# Mutating a minibinder against a bacterial pyrophosphokinase

The target was bacterial 2-amino-4-hydroxy-6-hydroxymethyldihydropteridine pyrophosphokinase, an enzyme of folate synthesis.

Target sequence: MVRAFIGIGSNVGDRQAQAERALTHLSQHPQIEILKISRWHETKAVCLPGETQPDFINGAVQIETALMPEALHRTLKQIELRMGREPRPKKWRPRLIDLDLLFYGDQIVETPALKIPHPHAHERLFVLEPLAEIAPDFVHPVLKKAVAKLYRDMLERPQ

Starting minibinder: DDAARAMARRLIREFFRELAEESGGGDGRRFSTASVRRALFKLLMRAADKGSRDSYRSIRFLLRLLRAVREFRRRKERPSRAELLERFSAVARE

Here is the predicted structure of the unmutated complex.
Amino acid sequence: MVRAFIGIGSNVGDRQAQAERALTHLSQHPQIEILKISRWHETKAVCLPGETQPDFINGAVQIETALMPEALHRTLKQIELRMGREPRPKKWRPRLIDLDLLFYGDQIVETPALKIPHPHAHERLFVLEPLAEIAPDFVHPVLKKAVAKLYRDMLERPQ
Amino acid sequence: DDAARAMARRLIREFFRELAEESGGGDGRRFSTASVRRALFKLLMRAADKGSRDSYRSIRFLLRLLRAVREFRRRKERPSRAELLERFSAVARE
């Protein structure tokens, strides 16, 4: 069993309900146990000039799993598709649910299809804030810094 | 605190109603962990569909119940109603 962290995001419809439905789908998998969930955070969407998108709800989930990293990634994508119900959403539409594999124990995976740790986790407040709630002491396997330190560093950056 | 206790009691009551339906109303002296889990999944989805501000607390509690059920599954035990009530009440007090 390996500890893993998943980022959750939604910016369409009842965003909290979508995030919580995703938790239900995760919990149904026989090789996944949900250990901790963050509160939901509201995050402004980043848009190109002249575009608007609804704001996001973001959170983080700590799981324990026997799935290998690639199988866990596929499972997350399958949940996204099941919840979407539409064949292939258009690229520029708001997403019903995003499930991002952020960390898988201390493993480093670098393939065209999967990068672990997530390459942008350490530079995104909407990832670091919920992670710091549930796993402040977790150490980033590449940067060798705890999540809490990464979060504090982001808060102290000039905007 | 009183609201959290009321929520927990309500959810445990709803769970046993749902468990009775999952078991088909037969001799339910002992339940399969599959039936127990299906009843909990229905409550989880119902809580998510409700969309209230307190759904987070309900979801978190129900996930803790689901985790407690894995102990019975790992031991290959078929819990009784009394064993489920005792274990779930203990979770509510934590």

The binder's second and third helices lay against a target helix and its neighboring strand. From the second helix, F41, L44, M45 and A48 lined the target helix between E20 and Q28, while D49 formed a salt bridge with target R21. From the third, S55 hydrogen-bonded to target Q16 and E20, Y56 and L63 rested on the strand around I37, and R67 and R70 paired with target E33.

All structures and binding changes described here were computed, not measured.

## F41T and R53N

Binder F41 lay against target S27 and Q28, while R53 grazed Q16. When F41T and R53N were applied, the predicted association weakened sharply. The variant could not be placed reliably on the target, so no new contacts could be read, and neither mutation could be singled out.

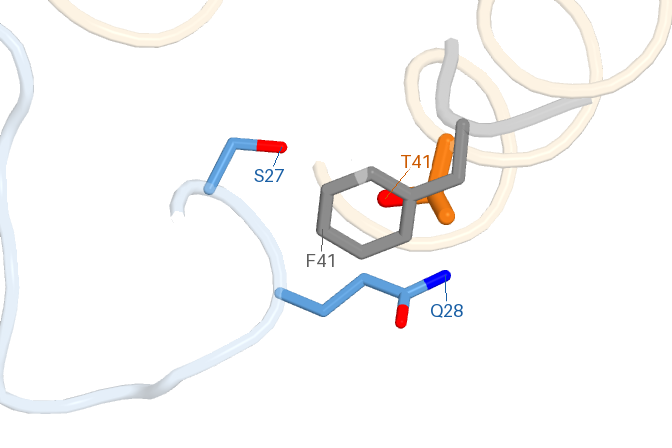
F41T beside target S27 and Q28, with the old side chain gray, the new one orange and target residues blue. Each close-up shows one of several predicted models, with close polar atoms joined by dashes; some don't hold up in repeat predictions, and the text doesn't count them.

## R37K, F41L and R70K

Binder R37 brushed target S27 and Q28, where F41 packed, and R70 bonded to E33 and the I32 backbone. Under R37K, F41L and R70K, predicted affinity fell steeply. Again no dependable pose emerged. Although charge and hydrophobic character were preserved, lysine offers fewer hydrogen bonds than arginine, which may have contributed.

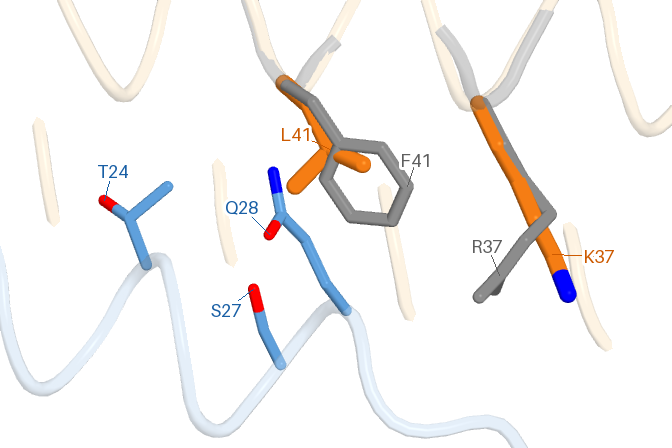
F41L and R37K near target T24, S27 and Q28, with the variant laid onto the earlier design's pose.

## L43V

Binder L43, in the second helix, made no lasting contact with the target. The L43V variant was predicted to bind far less tightly than the current lead, still the starting design. Its placement was uncertain, and contacts offered no explanation. Valine branches next to the backbone and suits helices poorly, so the binder's own fold may have suffered.

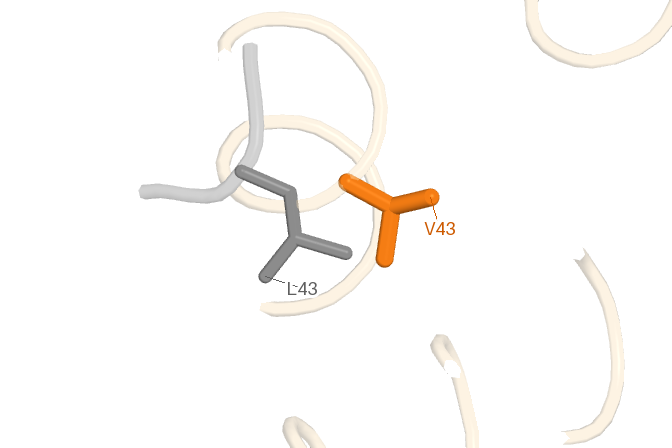
L43V, with no target residue close enough to be drawn.

## F41W, M45F and A48Q

Binder F41 touched target S27 and Q28, M45 touched R21 and T24, and A48 touched E20 and R21. Placing F41W, M45F and A48Q in the binding region disfavored binding in the model. The binder shifted, with W41 reaching target I34 and I37, F45 meeting L23, and Q48 bonding to W40. Binder D49 lost its salt bridge and approached the like-charged E20. The added bulk probably displaced the helix.

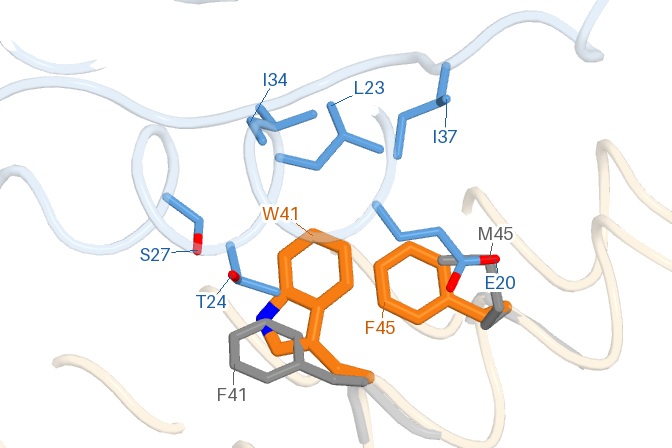
F41W and M45F among target E20, L23, T24, S27, I34 and I37, with the old binder laid onto the new pose.

## I59L

Binder I59, in the third helix, packed against target E20. Incorporating I59L raised predicted affinity, and this variant became the current lead. Leucine kept that contact and added target L23, although binder R70 lost its bond to the I32 backbone. Branching farther from the backbone, leucine probably reached the hydrophobic patch more easily.

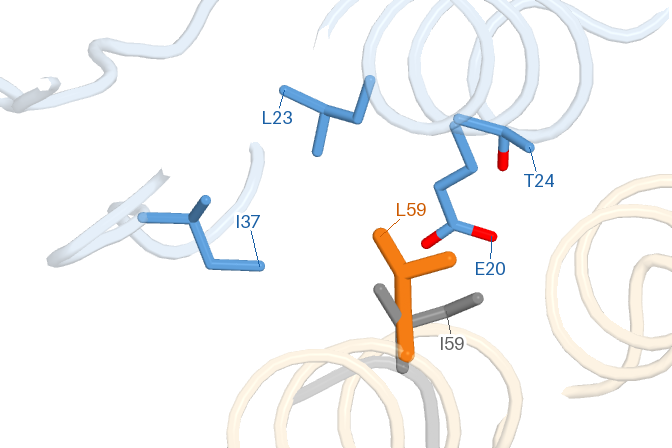
I59L among target E20, L23, T24 and I37.

## D49N and R70H

Binder D49 and R70 formed salt bridges with target R21 and E33, respectively. Taken together, D49N and R70H were expected to bind much less tightly than the current lead. N49 retained a hydrogen bond to R21 and H70 still touched E33, but both ion pairs were gone. Charge pairing probably mattered, though its share at each position was unresolved.

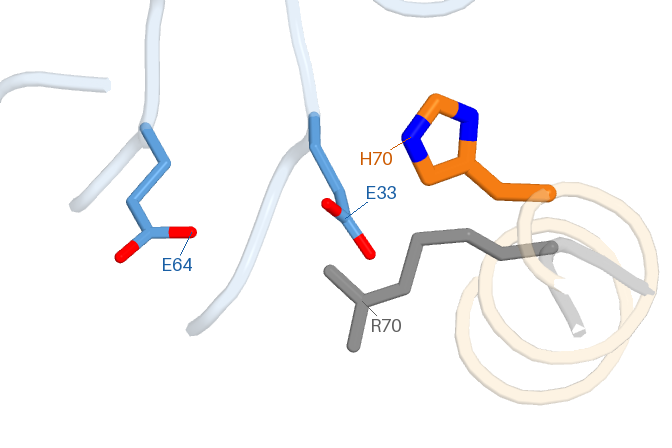
R70H near target E33 and E64.

## L66R

Binder L66, in the third helix, only skimmed target S27. When L66R was applied, the modelled interaction weakened. Arginine packed on S27 and bonded to its backbone, while binder F41 moved from S27 to T24. The new bond may not have repaid the cost of confining a long, charged side chain.

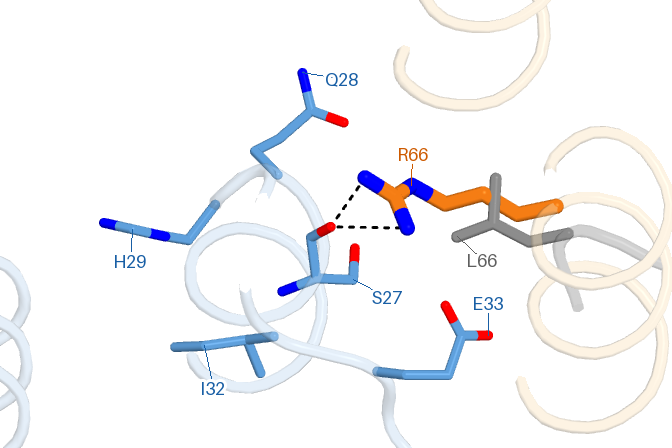
L66R near target S27, Q28, H29, I32 and E33.

## Y56L, L63F and L65M

Binder Y56 covered target I37 through W40 and hydrogen-bonded to E20 and the I37 backbone. L63 touched target I34 and I37, while L65 had no stable contact. Under Y56L, L63F and L65M, predicted affinity went up, and all three were carried forward.

L56 kept target I37, R39 and W40, F63 added L23 and S27, and M65 stayed clear. Binder R60 now bonded to the I37 backbone and S52 to Q16, while L59 lost L23. The F63 ring plausibly filled the hydrophobic space between helix and strand, but no mutation was isolated.

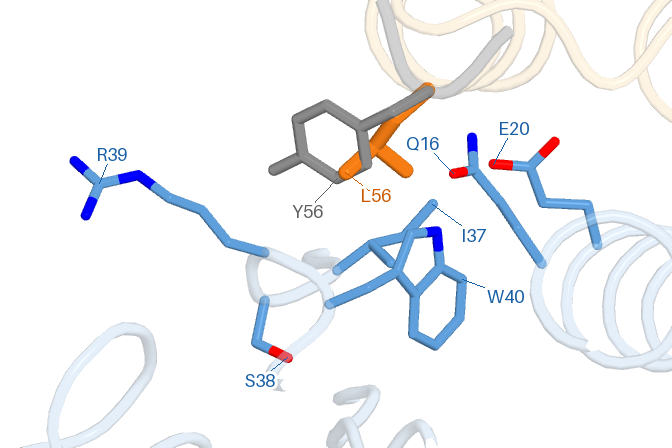
Y56L among target Q16, E20, I37, S38, R39 and W40.

## L66V

Binder L66 still made only glancing contact with target S27. The L66V variant was predicted to bind less tightly than the current lead. Valine had no persistent target contact, and binder F41 slipped off S27. Since arginine had also fared worse, leucine perhaps offered a suitable combination of moderate reach, neutrality and helix preference.

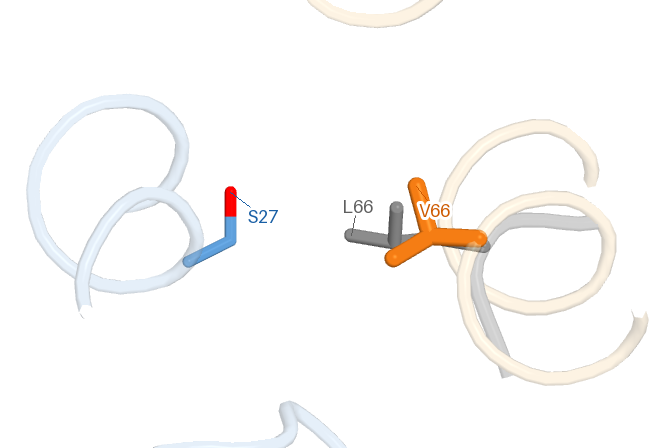
L66V beside target S27.

## R37N

Binder R37, in the second helix, lightly brushed target S27 through P30. R37N, at this edge of the binding region, had a roughly neutral influence on predicted binding and was not kept. Asparagine stood clear of the target, while binder R70 gained bonds to the S27 and I32 backbones. Either the arginine contributed little in this lead, or those bonds compensated.

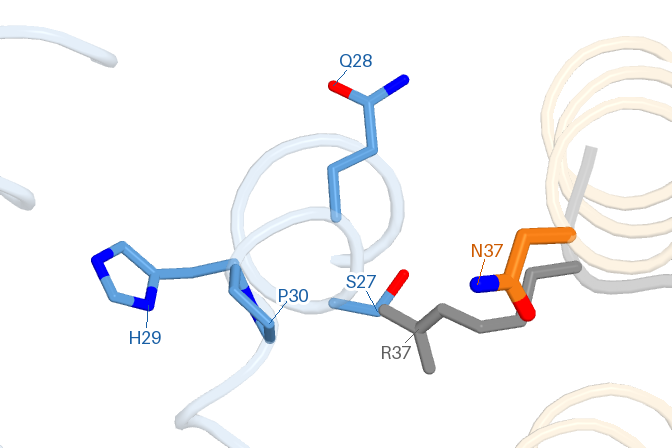
R37N near target S27, Q28, H29 and P30.

## L56F

Binder L56 rested on target I37, R39 and W40. Incorporating L56F reduced predicted affinity. The ring exchanged W40 for S38, binder R60 lost its bond to the I37 backbone, and R67 and R70 lost their salt bridges with E33. An aromatic side chain here may have seated the third helix less well, consistent with the earlier gain when tyrosine was among the residues replaced.

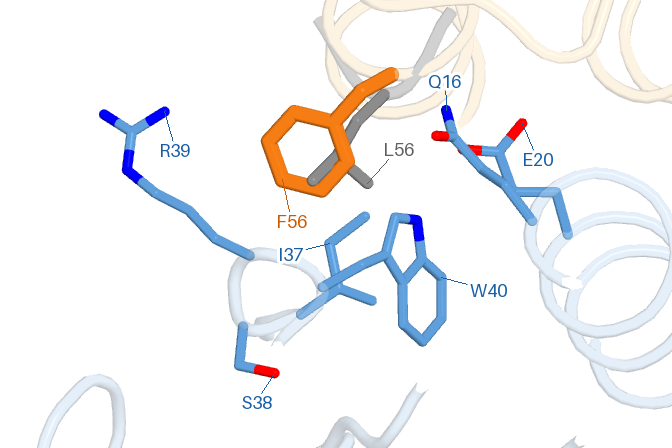
L56F among target Q16, E20, I37, S38, R39 and W40.

## S55H

Binder S55 hydrogen-bonded to target Q16 and E20. Taken alone, S55H was expected to bind far less tightly than the current lead. Histidine bonded to both partners, but binder S52 lost its backbone bond to Q16, and L56 came away from I37 and W40. The larger ring probably wedged this end of the helix outward.

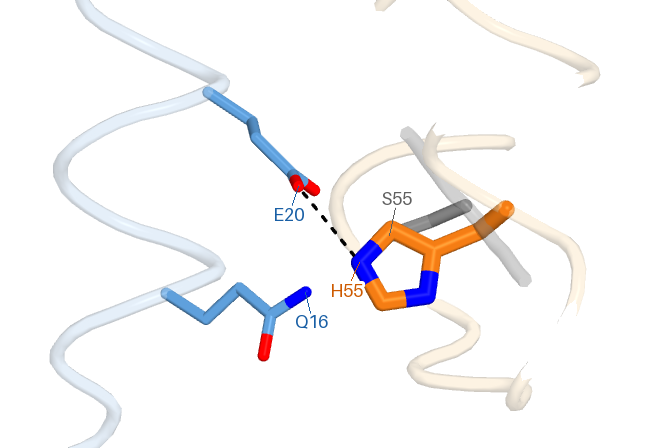
S55H beside target Q16 and E20.

## F41G and L44A

Binder F41 lay on target S27 and Q28, and L44 on T24. When F41G and L44A were applied, the predicted interaction strengthened, giving a new lead. G41 scarcely met the target, but A44 retained T24. Binder R37 now packed on Q28 and bonded to it through its own backbone, and M45 reached H25. Together, the smaller residues may have let the two helices settle closer.

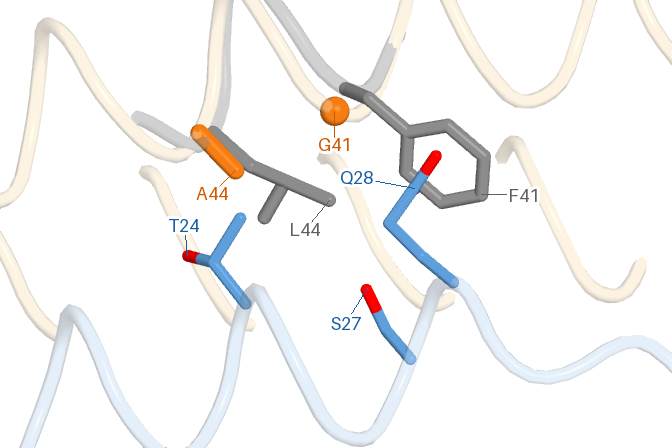
F41G and L44A opposite target T24, S27 and Q28.

## R13E and L66R

Binder R13, in the first helix, had no regular target contact, while L66 now packed on S27. Under R13E and L66R, computed affinity went down. E13 remained off the interface. R66 bonded to the backbones of target S27, H29 and I32 and paired with E33, but binder R37 lost its hold on Q28. That exchange was apparently unfavorable, although R13E could also have contributed.

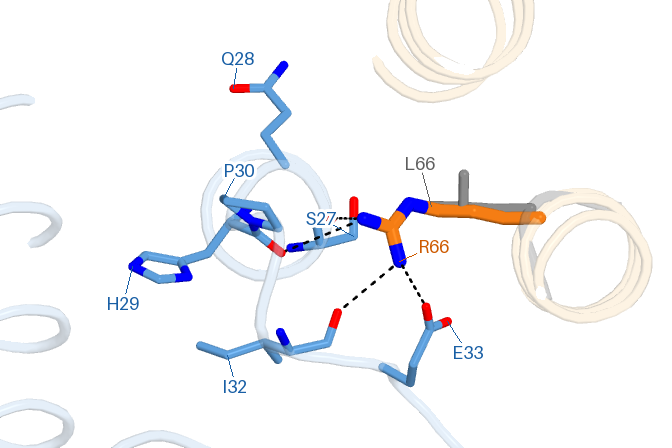
L66R among target S27, Q28, H29, P30, I32 and E33.

## G41F and R70H

Binder G41 barely reached target T24 and Q28, and R70 lay against E33. The variant with G41F and R70H was predicted to bind less tightly than the current lead. F41 packed on T24 and Q28, and H70 hydrogen-bonded to E33, but binder R37 lost its packing and its own backbone's bond to Q28. The restored ring may have held the helices apart, though losing the charge at position 70 could also have mattered.

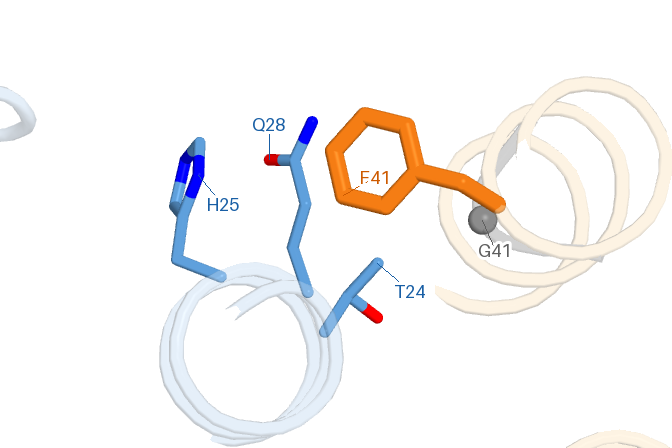
G41F opposite target T24, H25 and Q28.

## E83Q

Binder E83, in the fourth helix, had no sustained contact with the target. E83Q, outside the binding region, left predicted binding about the same and was not kept. Glutamine also stayed clear, while binder R37 picked up target P30. This charge seemed to matter little.

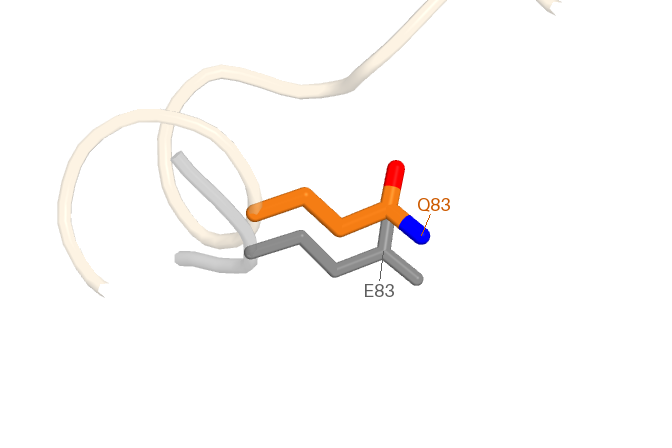
E83Q, with no target residue near enough to be drawn.

## D1S and L66R

Binder D1 lay off the interface at the amino terminus, and L66 packed on target S27. Incorporating D1S and L66R lowered predicted affinity. S1 made no lasting contact. R66 again bonded to the target S27, H29 and I32 backbones and paired with E33, and binder R37 again released Q28. The recurring pattern suggested that L66R was responsible.

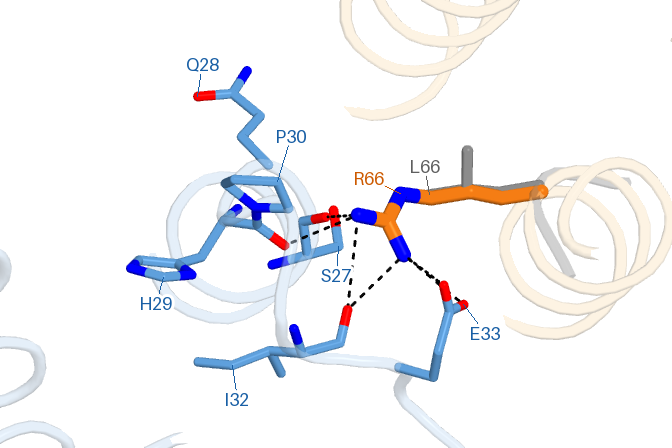
L66R near target S27, Q28, H29, P30, I32 and E33.

## The resulting design

The best design carried F41G, L44A, Y56L, I59L, L63F and L65M. Its modelled interface was confident, and it was predicted to bind far better than the starting design.

Final sequence: DDAARAMARRLIREFFRELAEESGGGDGRRFSTASVRRALGKLAMRAADKGSRDSLRSLRFLFRMLRAVREFRRRKERPSRAELLERFSAVARE

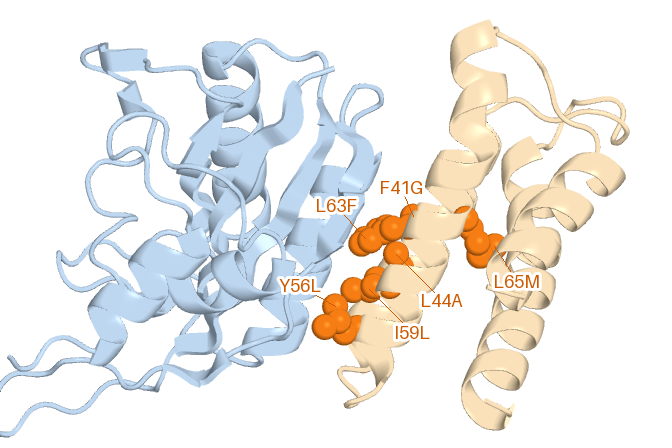
The whole final complex, with the target pale blue, the binder pale orange and side chains that differ from the start as orange spheres.

## What this target wants from a binder

The predictions favored a hydrophobic center on the binder's third helix: leucine at 56 against target I37 and W40, leucine at 59 against E20, phenylalanine at 63 across L23, T24, S27, I34 and I37, and leucine at 66 against S27. On the second helix, they favored glycine at 41 together with alanine at 44, leaving binder M45 and A48 against the target helix and R37 against Q28.

Polar contacts framed this center. The best model kept a small serine at binder position 55 for target Q16 and E20, aspartate at 49 for R21, and arginines at 60 for the I37 backbone and at 67 and 70 for E33.

The predictions argued against histidine at binder position 55, phenylalanine at 56, arginine or valine at 66, valine at 43, added bulk across 41, 45 and 48, and giving up the charges at 49 and 70 together. Extra contacts from one side chain were often a poor trade when its neighbors lost theirs.